# Side-chain changes in a nanobody against a human target

The target is human putative prolyl-tRNA synthetase associated domain-containing protein 1.

Target sequence: MAGAELGAALEQRLGALAIHTEVVEHPEVFTVEEMMPHIQHLKGAHSKNLFLKDKKKKNYWLVTVLHDRQINLNELAKQLGVGSGNLRFADETAMLEKLKVGQGCATPLALFCDGGDVKFVLDSAFLEGGHEKVYFHPMTNAATMGLSPEDFLTFVKMTGHDPIILNFD

Starting nanobody, numbered sequentially along the chain: EVQLVESGGGLVQPGRSLTLSCAASGFTVSTDYMGWYRQAPGKQRELVAAIMRDYIYYADSVKGRFTISRDNAKNSIYLQMNSLRPEDTALYYCARNKNPFGDEDRVWGQGTQVTVSS

Predicted complex (target, then binder):
């Protein structure tokens, strides 16, 4: 599915749920350092998204955390019940297969593309920080989409995913 | 196993040019996100320029003066720095991200000093 078709599919699903969104377009960005100058003026929680795998079991995780978190993969593996040293970044081929997006485009908004192979982990700060908006790439790293935390959870659950909520403080 | 070795820094007068080099081993520079960062005394390390496949990024402060490039045969990236200013004085680092948003696997070189002084 081409990128424009994925963006349209996302918007159709959000529209069907009556979810209000704000979209900011910007140049293509691949790192938090590239992204933040374009979006830091937007009030709310900004994210980074790690697409990970268990190297022994071929299980996949999408881990969504605040943009400024430092993540220790071995500690995260313990929290998720993955053997020490087995949690690692998945490659782009796996991300394209499961979520239909490439490098720089990892996002929980792509979970509607997953048929049940990806587990979703969410930083509790998105829900507990009092934010009116949470921000993610909408199938492209040339835009950022904001929506309420409540609407975001509704969307994720509609995709058939129950998020594992973890505290990263 | 993954290593980055920077070279080409030095002391230069304002308005002059330098070329920084970064030789990589343990991975292929042609597809990974490769960046030049700098850290001035008392400041945070900042991204200056980056390259990944055909994608190129420049910070606003260096656009038009600096050029990033890649030589796949030498597994190296370069930073051509023209019209140097005293505010360009910094320790310059080469870095590689295998997963651009996953800065937890970023690898840094040891850095090369650039000093621009009149």

Nothing here was measured: every structure and every effect on binding is a prediction.

## Trial 1: Asn99Ser

Compared with the baseline, here the starting nanobody, the binder carrying Asn99Ser showed a large loss of predicted affinity. Asn99, in the binder's CDR3 loop, had rested against Phe89 on a target strand. With the shorter serine, the binder could not be placed reliably, so no new contacts were available to explain the loss. Asn99 stayed.

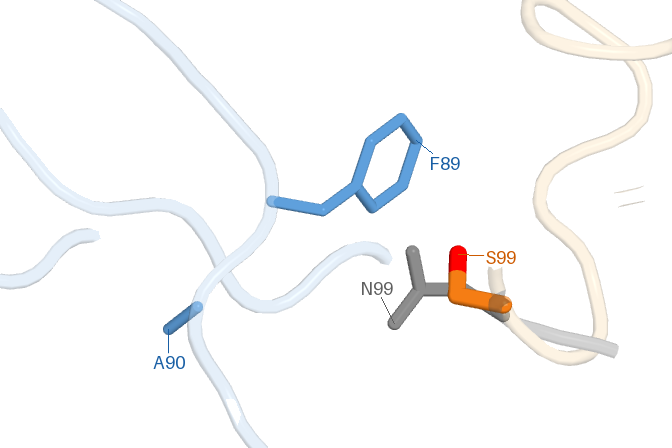
Binder mutation Asn99Ser, with the old side chain in gray, the new one in orange, and target Phe89 and Ala90 in blue. These views use one predicted model apiece and draw its polar contacts as dashes; only those that persist from model to model count as bonds in the text.

## Trial 2: Arg106Lys

The complex with the binder bearing Arg106Lys was predicted to be far looser than with the baseline. Arg106 in CDR3 had formed a salt bridge with Glu33 on a target helix, and the mutant had no dependable binding mode. Lysine preserves the charge, which suggests that arginine's reach or its broad hydrogen-bonding tip also mattered. The mutation was dropped.

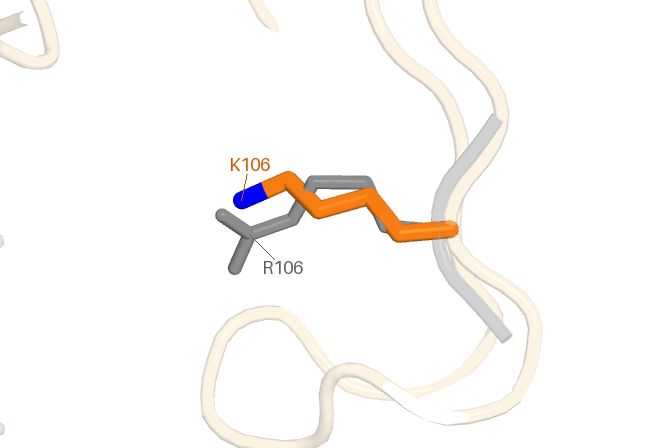
Binder mutation Arg106Lys, with no target residues drawn.

## Trial 3: Tyr33Leu

With Tyr33Leu introduced, the computed affinity fell sharply. Tyr33 in CDR1 had lain against target Phe30, Thr31 and Glu34 and hydrogen-bonded to that glutamate. Leucine offers hydrophobic bulk without a flat ring or a polar group, a possible reason why the mutant's position on the target was uncertain. The baseline was unchanged.

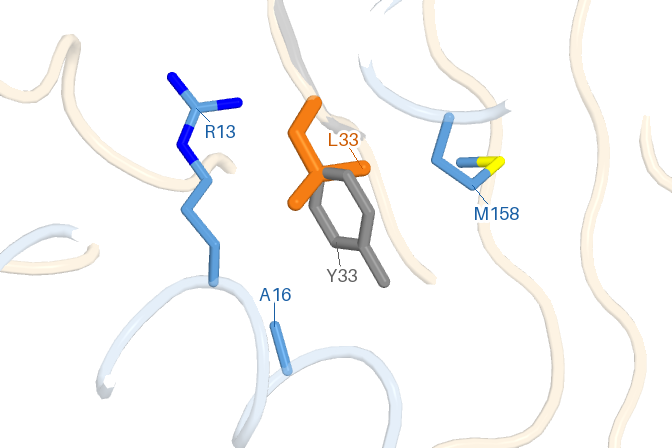
Binder mutation Tyr33Leu, with target Arg13, Ala16 and Met158.

## Trial 4: Pro100Leu

Pro100Leu was predicted to make a much worse binder. Pro100 in CDR3 had touched Phe30 and Gln103, on separate target loops, whereas the leucine variant gave no convincing complex. Proline restricts the backbone and may have helped to shape CDR3 in this baseline, so its role could have gone beyond packing. It was retained.

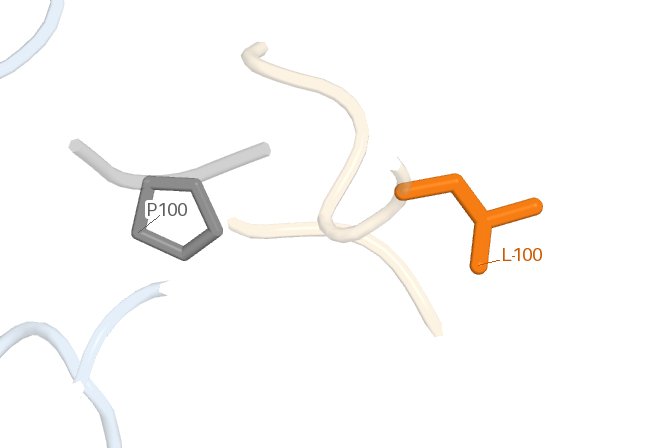
Binder mutation Pro100Leu, shown without target residues.

## Trial 5: Tyr33His

Tyr33His was computed to be strongly unfavorable for binding. Histidine is aromatic and can donate a hydrogen bond, so in principle it could take over the tyrosine's bond to target Glu34. Yet no reliable arrangement emerged. The smaller ring may have covered too little of target Phe30 in this setting, and the mutation was set aside.

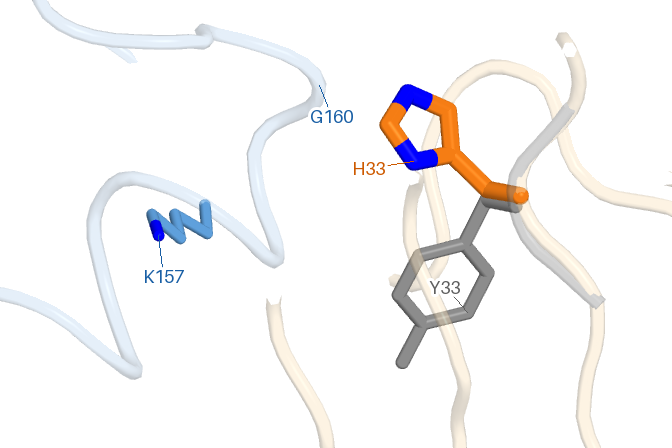
Binder mutation Tyr33His, with target Lys157 and Gly160.

## Trial 6: Tyr33Lys

Relative to the baseline, the binder carrying Tyr33Lys lost much of its predicted affinity. A positive charge might seem a natural partner for target Glu34, but the variant could not be positioned with confidence. A flexible lysine was probably a poor replacement for a ring lying against target Phe30 and Thr31. The binder kept Tyr33.

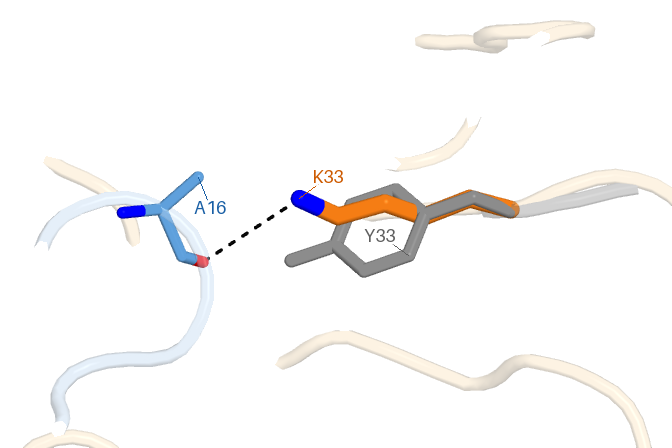
Binder mutation Tyr33Lys, with target Ala16.

## Trial 7: Glu104Asp

The modelled complex bearing Glu104Asp was about as tight as the baseline's. Glu104 in CDR3 had made a salt bridge with target Lys48, touched target Ile71 and hydrogen-bonded to its backbone. The shorter aspartate lay against target Leu73 and Phe89 instead. Elsewhere, binder Phe101 left target His137, and binder Asp105 left target Phe89. The new packing may have offset these losses, but without a net gain Glu104 stayed.

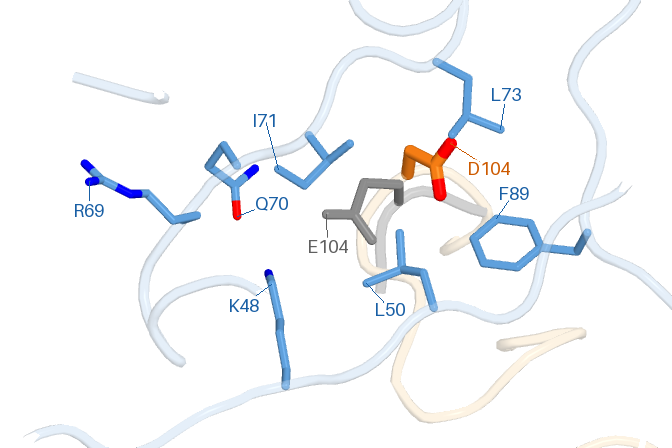
Binder mutation Glu104Asp, with target residues including Lys48, Ile71, Leu73 and Phe89.

## Trial 8: Arg106Tyr

Once Arg106Tyr was introduced, predicted affinity dropped steeply. A neutral tyrosine cannot reproduce the salt bridge to target Glu33, and the binder had no well-defined placement. Together with the lysine result, this suggested that the position needed both the charge and the shape of arginine, which was retained.

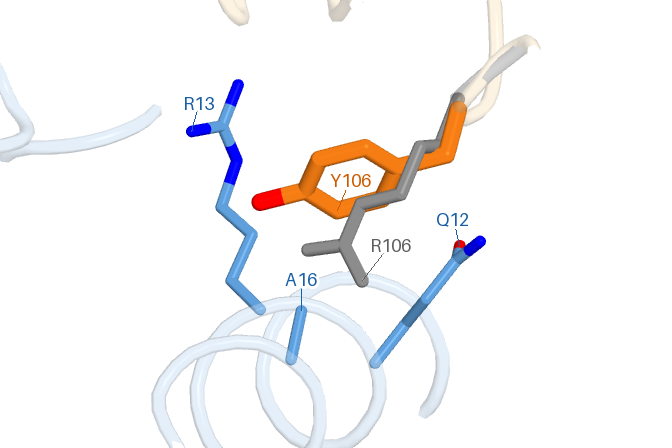
Binder mutation Arg106Tyr, with target Gln12, Arg13 and Ala16.

## Trial 9: Met52Tyr and Gly102Ser

Met52Tyr and Gly102Ser together gave what was expected to be a far worse binder. Met52 in CDR2 had leaned on target Phe30, while Gly102 in CDR3 had only grazed target Phe89. The double mutant yielded no trustworthy complex. Glycine permits backbone turns that serine disfavors, which offers one explanation, but the trial could not assign the loss to either mutation. The pair was discarded.

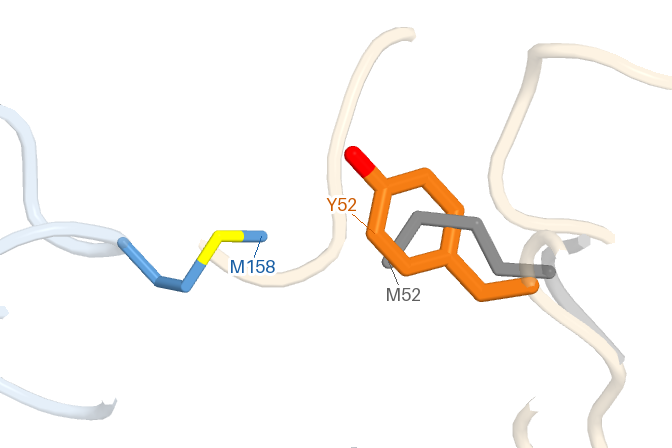
Binder mutation Met52Tyr, with target Met158.

## Trial 10: Tyr55His

Tyr55His was predicted to be strongly favorable for binding. Tyr55 in CDR2 had contacted target Glu28, Phe30 and Glu34, with hydrogen bonds to Glu34 and the Glu28 backbone. Histidine gave up Glu28 but preserved the rest. New hydrogen bonds also appeared from binder Tyr33 to target Thr31 and from binder Asp103 to target Gln70.

The smaller ring may have let neighboring loops settle better while still satisfying target Glu34. A residue can thus lose contacts of its own as the modelled interface improves. His55 entered the baseline.

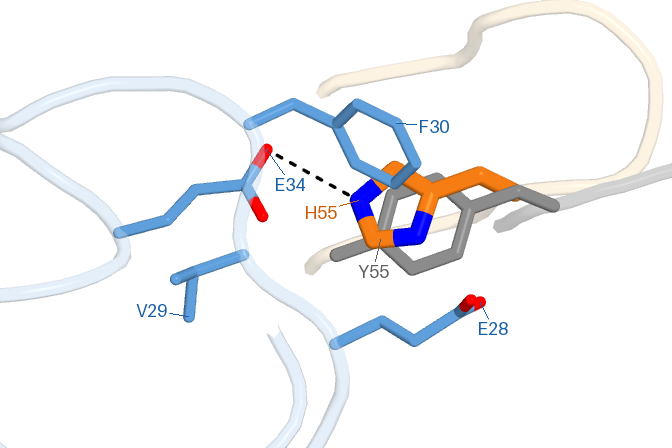
Binder mutation Tyr55His, with target Glu28, Val29, Phe30 and Glu34.

## Trial 11: Lys98Gln

Against the new baseline, the binder carrying Lys98Gln showed a loss of computed affinity. Lys98 in CDR3 had only brushed target Gln103. Gln98 hydrogen-bonded to it through the binder's backbone, and binder Glu104 gained contact with target Phe89. However, binder Pro100 parted from target Gln103, and binder Asp103 lost its salt bridge to target Lys48. These indirect losses may have outweighed the gains, and Lys98 stayed.

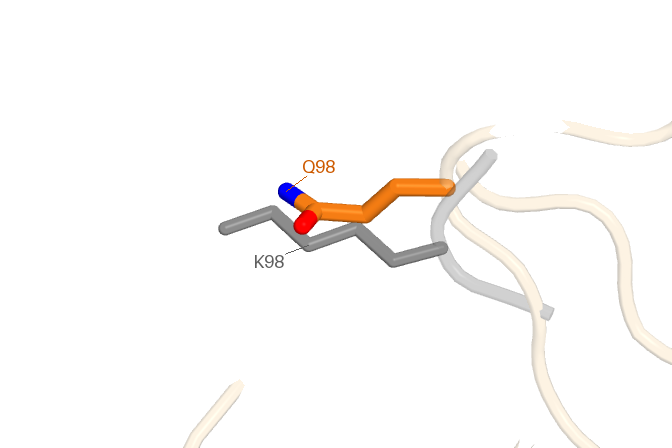
Binder mutation Lys98Gln, with no target residues drawn.

## Trial 12: Tyr33Val

The complex bearing Tyr33Val was modelled as much looser than the baseline's. Binder Tyr33 had by now been hydrogen-bonding to target Thr31 and Glu34 as well as resting on Phe30. Short, nonpolar valine cannot make such side-chain bonds, which may explain why its binding mode was unresolved. The mutation was rejected.

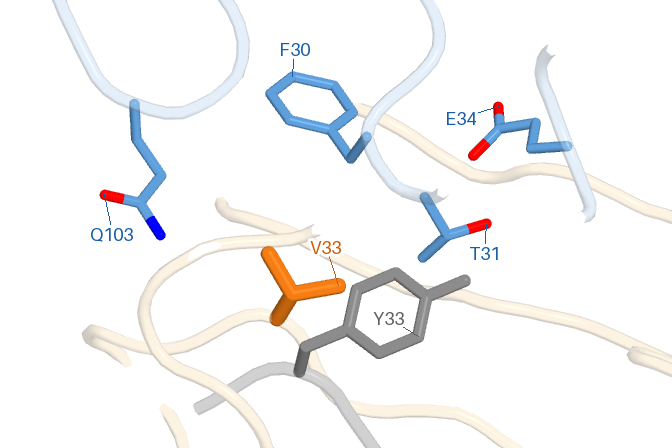
Binder mutation Tyr33Val, with target Phe30, Thr31, Glu34 and Gln103.

## Trial 13: Glu104Asp

With Glu104Asp introduced into the His55 baseline, predicted affinity held roughly steady. Like the glutamate, binder Asp104 touched target Ile71 and hydrogen-bonded to its backbone. It added contact with target Gln70 and a salt bridge to target Lys48, which Glu104 lacked in this baseline. Meanwhile, binder Asp103 lost its bonds to those same residues. The neighboring acids appeared simply to trade partners, and the mutation was not carried forward.

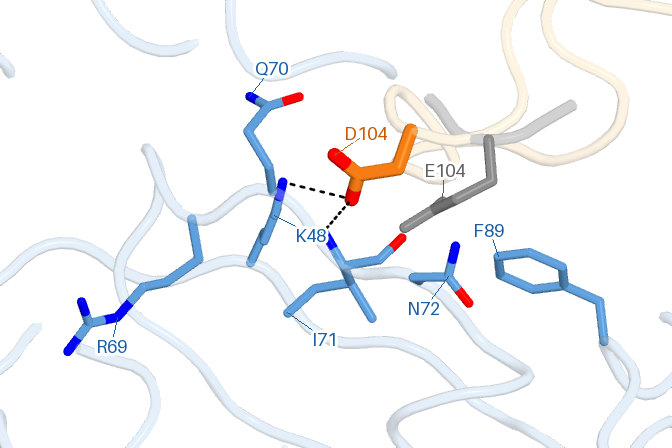
Binder mutation Glu104Asp, with target residues including Lys48, Gln70 and Ile71.

## Trial 14: Asn99Ser

On the His55 baseline, Asn99Ser was predicted to make a better binder. Serine lay against target Phe89 just as asparagine had. Binder Pro100 gained contact with target Gly104, while binder Asp103 lost its hydrogen bond to target Gln70.

These small shifts did not clearly explain the gain. The same mutation had fared very badly in trial 1, and the two backgrounds differed only at binder position 55, so its effect evidently depended on CDR2. Ser99 joined the baseline.

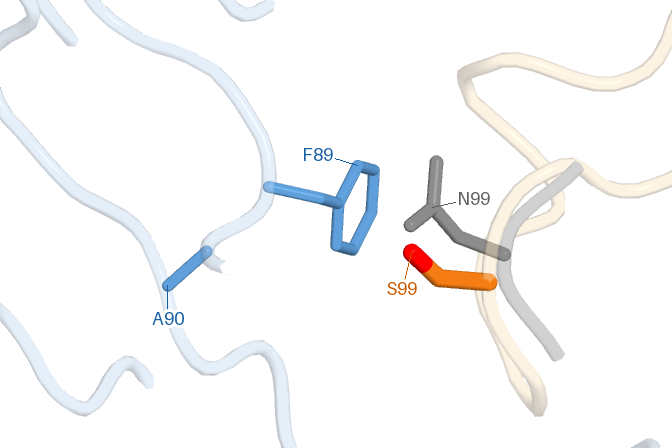
Binder mutation Asn99Ser, with target Phe89 and Ala90.

## Trial 15: Tyr33His and Pro100Leu

Tyr33His with Pro100Leu was computed to be about neutral for binding. Binder His33 still touched target Thr31 and hydrogen-bonded to Glu34, but lost the bond to Thr31 and the packing against Phe30 and Glu34. Binder Leu100 held on to target Phe30 and Gln103 but not Gly104.

Elsewhere, binder Tyr37 met target Glu33, and binder Phe101 met target His137. Binder Asp103 exchanged its proximity to the like-charged target Glu33 for a hydrogen bond to target Gln70, while binder Glu104 lost a salt bridge to target Lys48. Each mutation alone had been very damaging in the starting nanobody, so the tolerance could have come from their pairing or from His55 and Ser99. Neither mutation was kept.

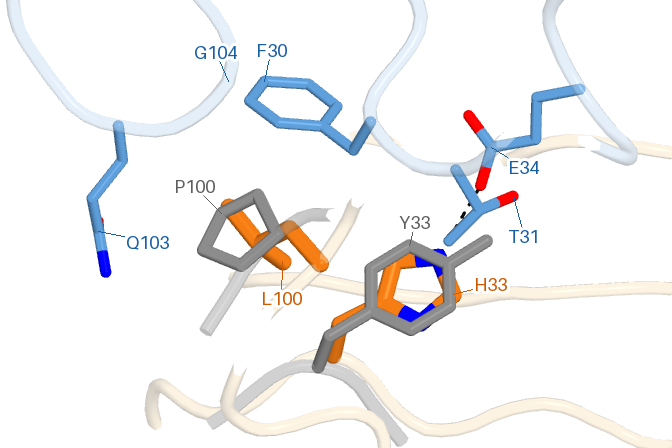
Binder mutations Tyr33His and Pro100Leu, with target Phe30, Thr31, Glu34, Gln103 and Gly104.

## Trial 16: Asp103Thr

Compared with the baseline, the binder carrying Asp103Thr showed a large loss of predicted affinity. Asp103 in CDR3 had sat near target Glu33, so removing its charge might have eased a repulsion. Threonine, however, only skimmed target Gln70. Binder Pro100 lost target Gly104, and binder Phe101 lost both target Val29 and its backbone hydrogen bond with target Phe30. The aspartate probably helped to position the loop, and it stayed.

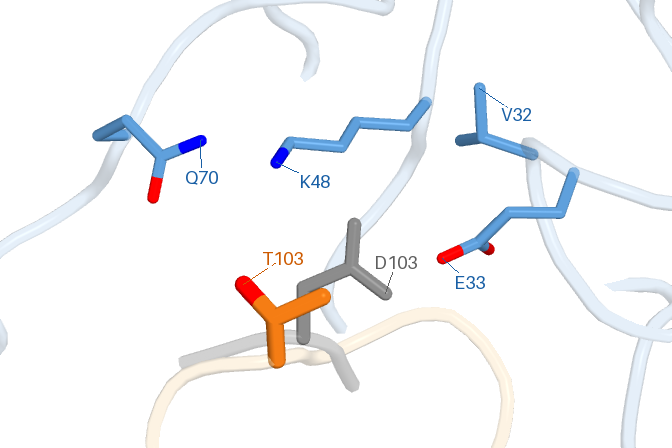
Binder mutation Asp103Thr, with target Val32, Glu33, Lys48 and Gln70.

## Trial 17: His55Val

The complex bearing His55Val was expected to be far looser than the baseline's. Binder His55 had rested against target Phe30 and Glu34 and hydrogen-bonded to the latter, whereas valine left the binder's placement in doubt. Smaller size alone was therefore unlikely to explain trial 10: the site seemed to favor a compact ring that could also hydrogen-bond. His55 remained.

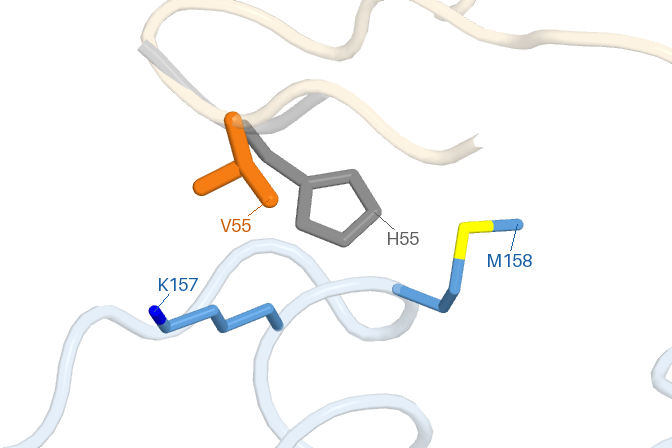
Binder mutation His55Val, with target Lys157 and Met158.

## Trial 18: Glu104Leu

With Glu104Leu introduced, the modelled affinity fell a long way. Leucine nestled against target Ile71, Leu73 and Phe89, but forfeited the salt bridge to Lys48 and the hydrogen bond to the Ile71 backbone. Binder Phe101 gained target His137, yet it and Pro100 suffered the same losses as in trial 16. Since aspartate had been tolerated here, the acidic group seemed to matter more than added hydrophobic contact. Glu104 was kept.

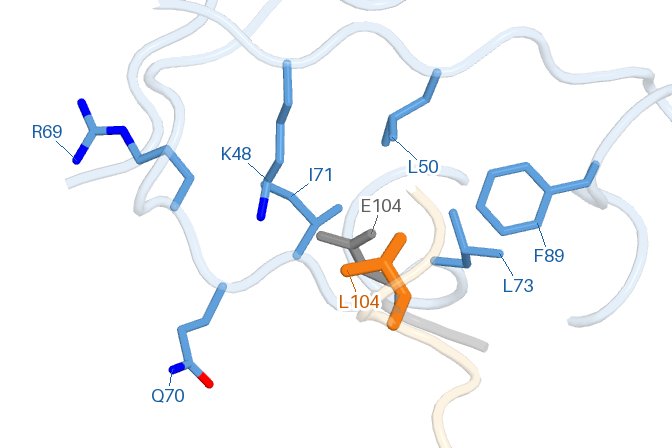
Binder mutation Glu104Leu, with target residues including Lys48, Ile71, Leu73 and Phe89.

## Trial 19: Met52Tyr and Phe101Glu

Met52Tyr with Phe101Glu was predicted to be slightly favorable for binding. Binder Tyr52 preserved methionine's contact with target Phe30 and also reached Gln103. Binder Phe101 had lain among target Val29, Phe30, Thr31, Val32, Met35 and Gly104, its backbone hydrogen-bonded to that of Phe30. Glu101 instead sat against target Gln103, Gly104 and Ala106 and hydrogen-bonded to the backbone of Gly104 and Cys105. Binder Pro100 lost contact with target Gly104.

Backbone amides in a loop can cradle a carboxylate, which may have compensated for the lost aromatic packing. Neither mutation was tested alone, so the small gain belonged to the pair, and both were kept.

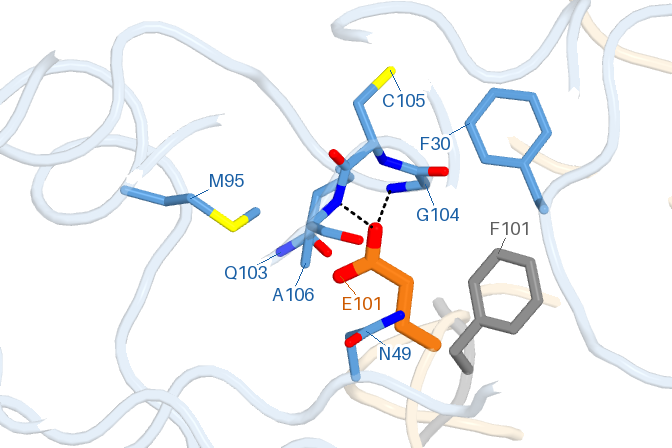
Binder mutation Phe101Glu, with target residues including Phe30, Gln103, Gly104, Cys105 and Ala106.

## The final design and what the target favors

The best design carried Met52Tyr, Tyr55His, Asn99Ser and Phe101Glu. It was predicted to bind far better than the starting nanobody, and its interface was modelled with confidence.

Final nanobody: EVQLVESGGGLVQPGRSLTLSCAASGFTVSTDYMGWYRQAPGKQRELVAAIYRDHIYYADSVKGRFTISRDNAKNSIYLQMNSLRPEDTALYYCARNKSPEGDEDRVWGQGTQVTVSS

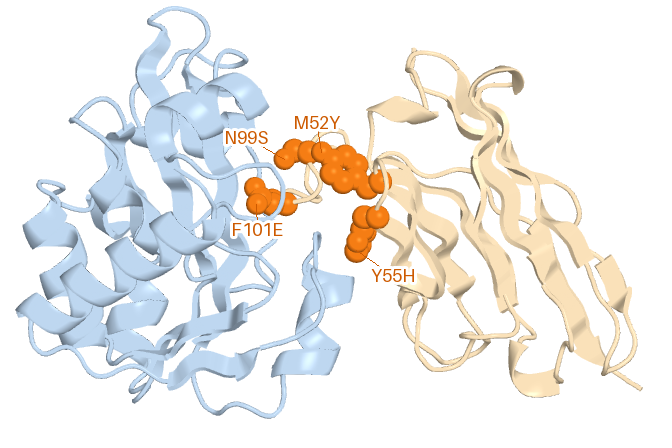
The whole final complex, with the target in pale blue, the binder in pale orange, and side chains that differ from the start as orange spheres.

Around target Phe30, Thr31 and Glu34, the predictions favored rings that could also hydrogen-bond: tyrosine at binder position 33 and histidine at 55. They favored arginine at binder position 106, facing target Glu33, and acids at binder positions 103 and 104, near target Lys48. Either glutamate or aspartate served at 104.

Other preferences depended on context. Serine at binder position 99, against target Phe89, helped only with His55 present. Binder Pro100 suited the site between target Phe30 and Gln103, with leucine tolerated only alongside His33 in a later baseline. Binder Tyr52 and Glu101, both reaching the target loop around Gln103, were slightly favored as a pair.

The predictions argued against leucine, valine or lysine at binder position 33, valine at 55, glutamine at 98, and lysine or tyrosine at 106. They also disfavored threonine at 103 and leucine at 104, even though giving up those acids appeared to relieve a repulsion or add hydrophobic contact.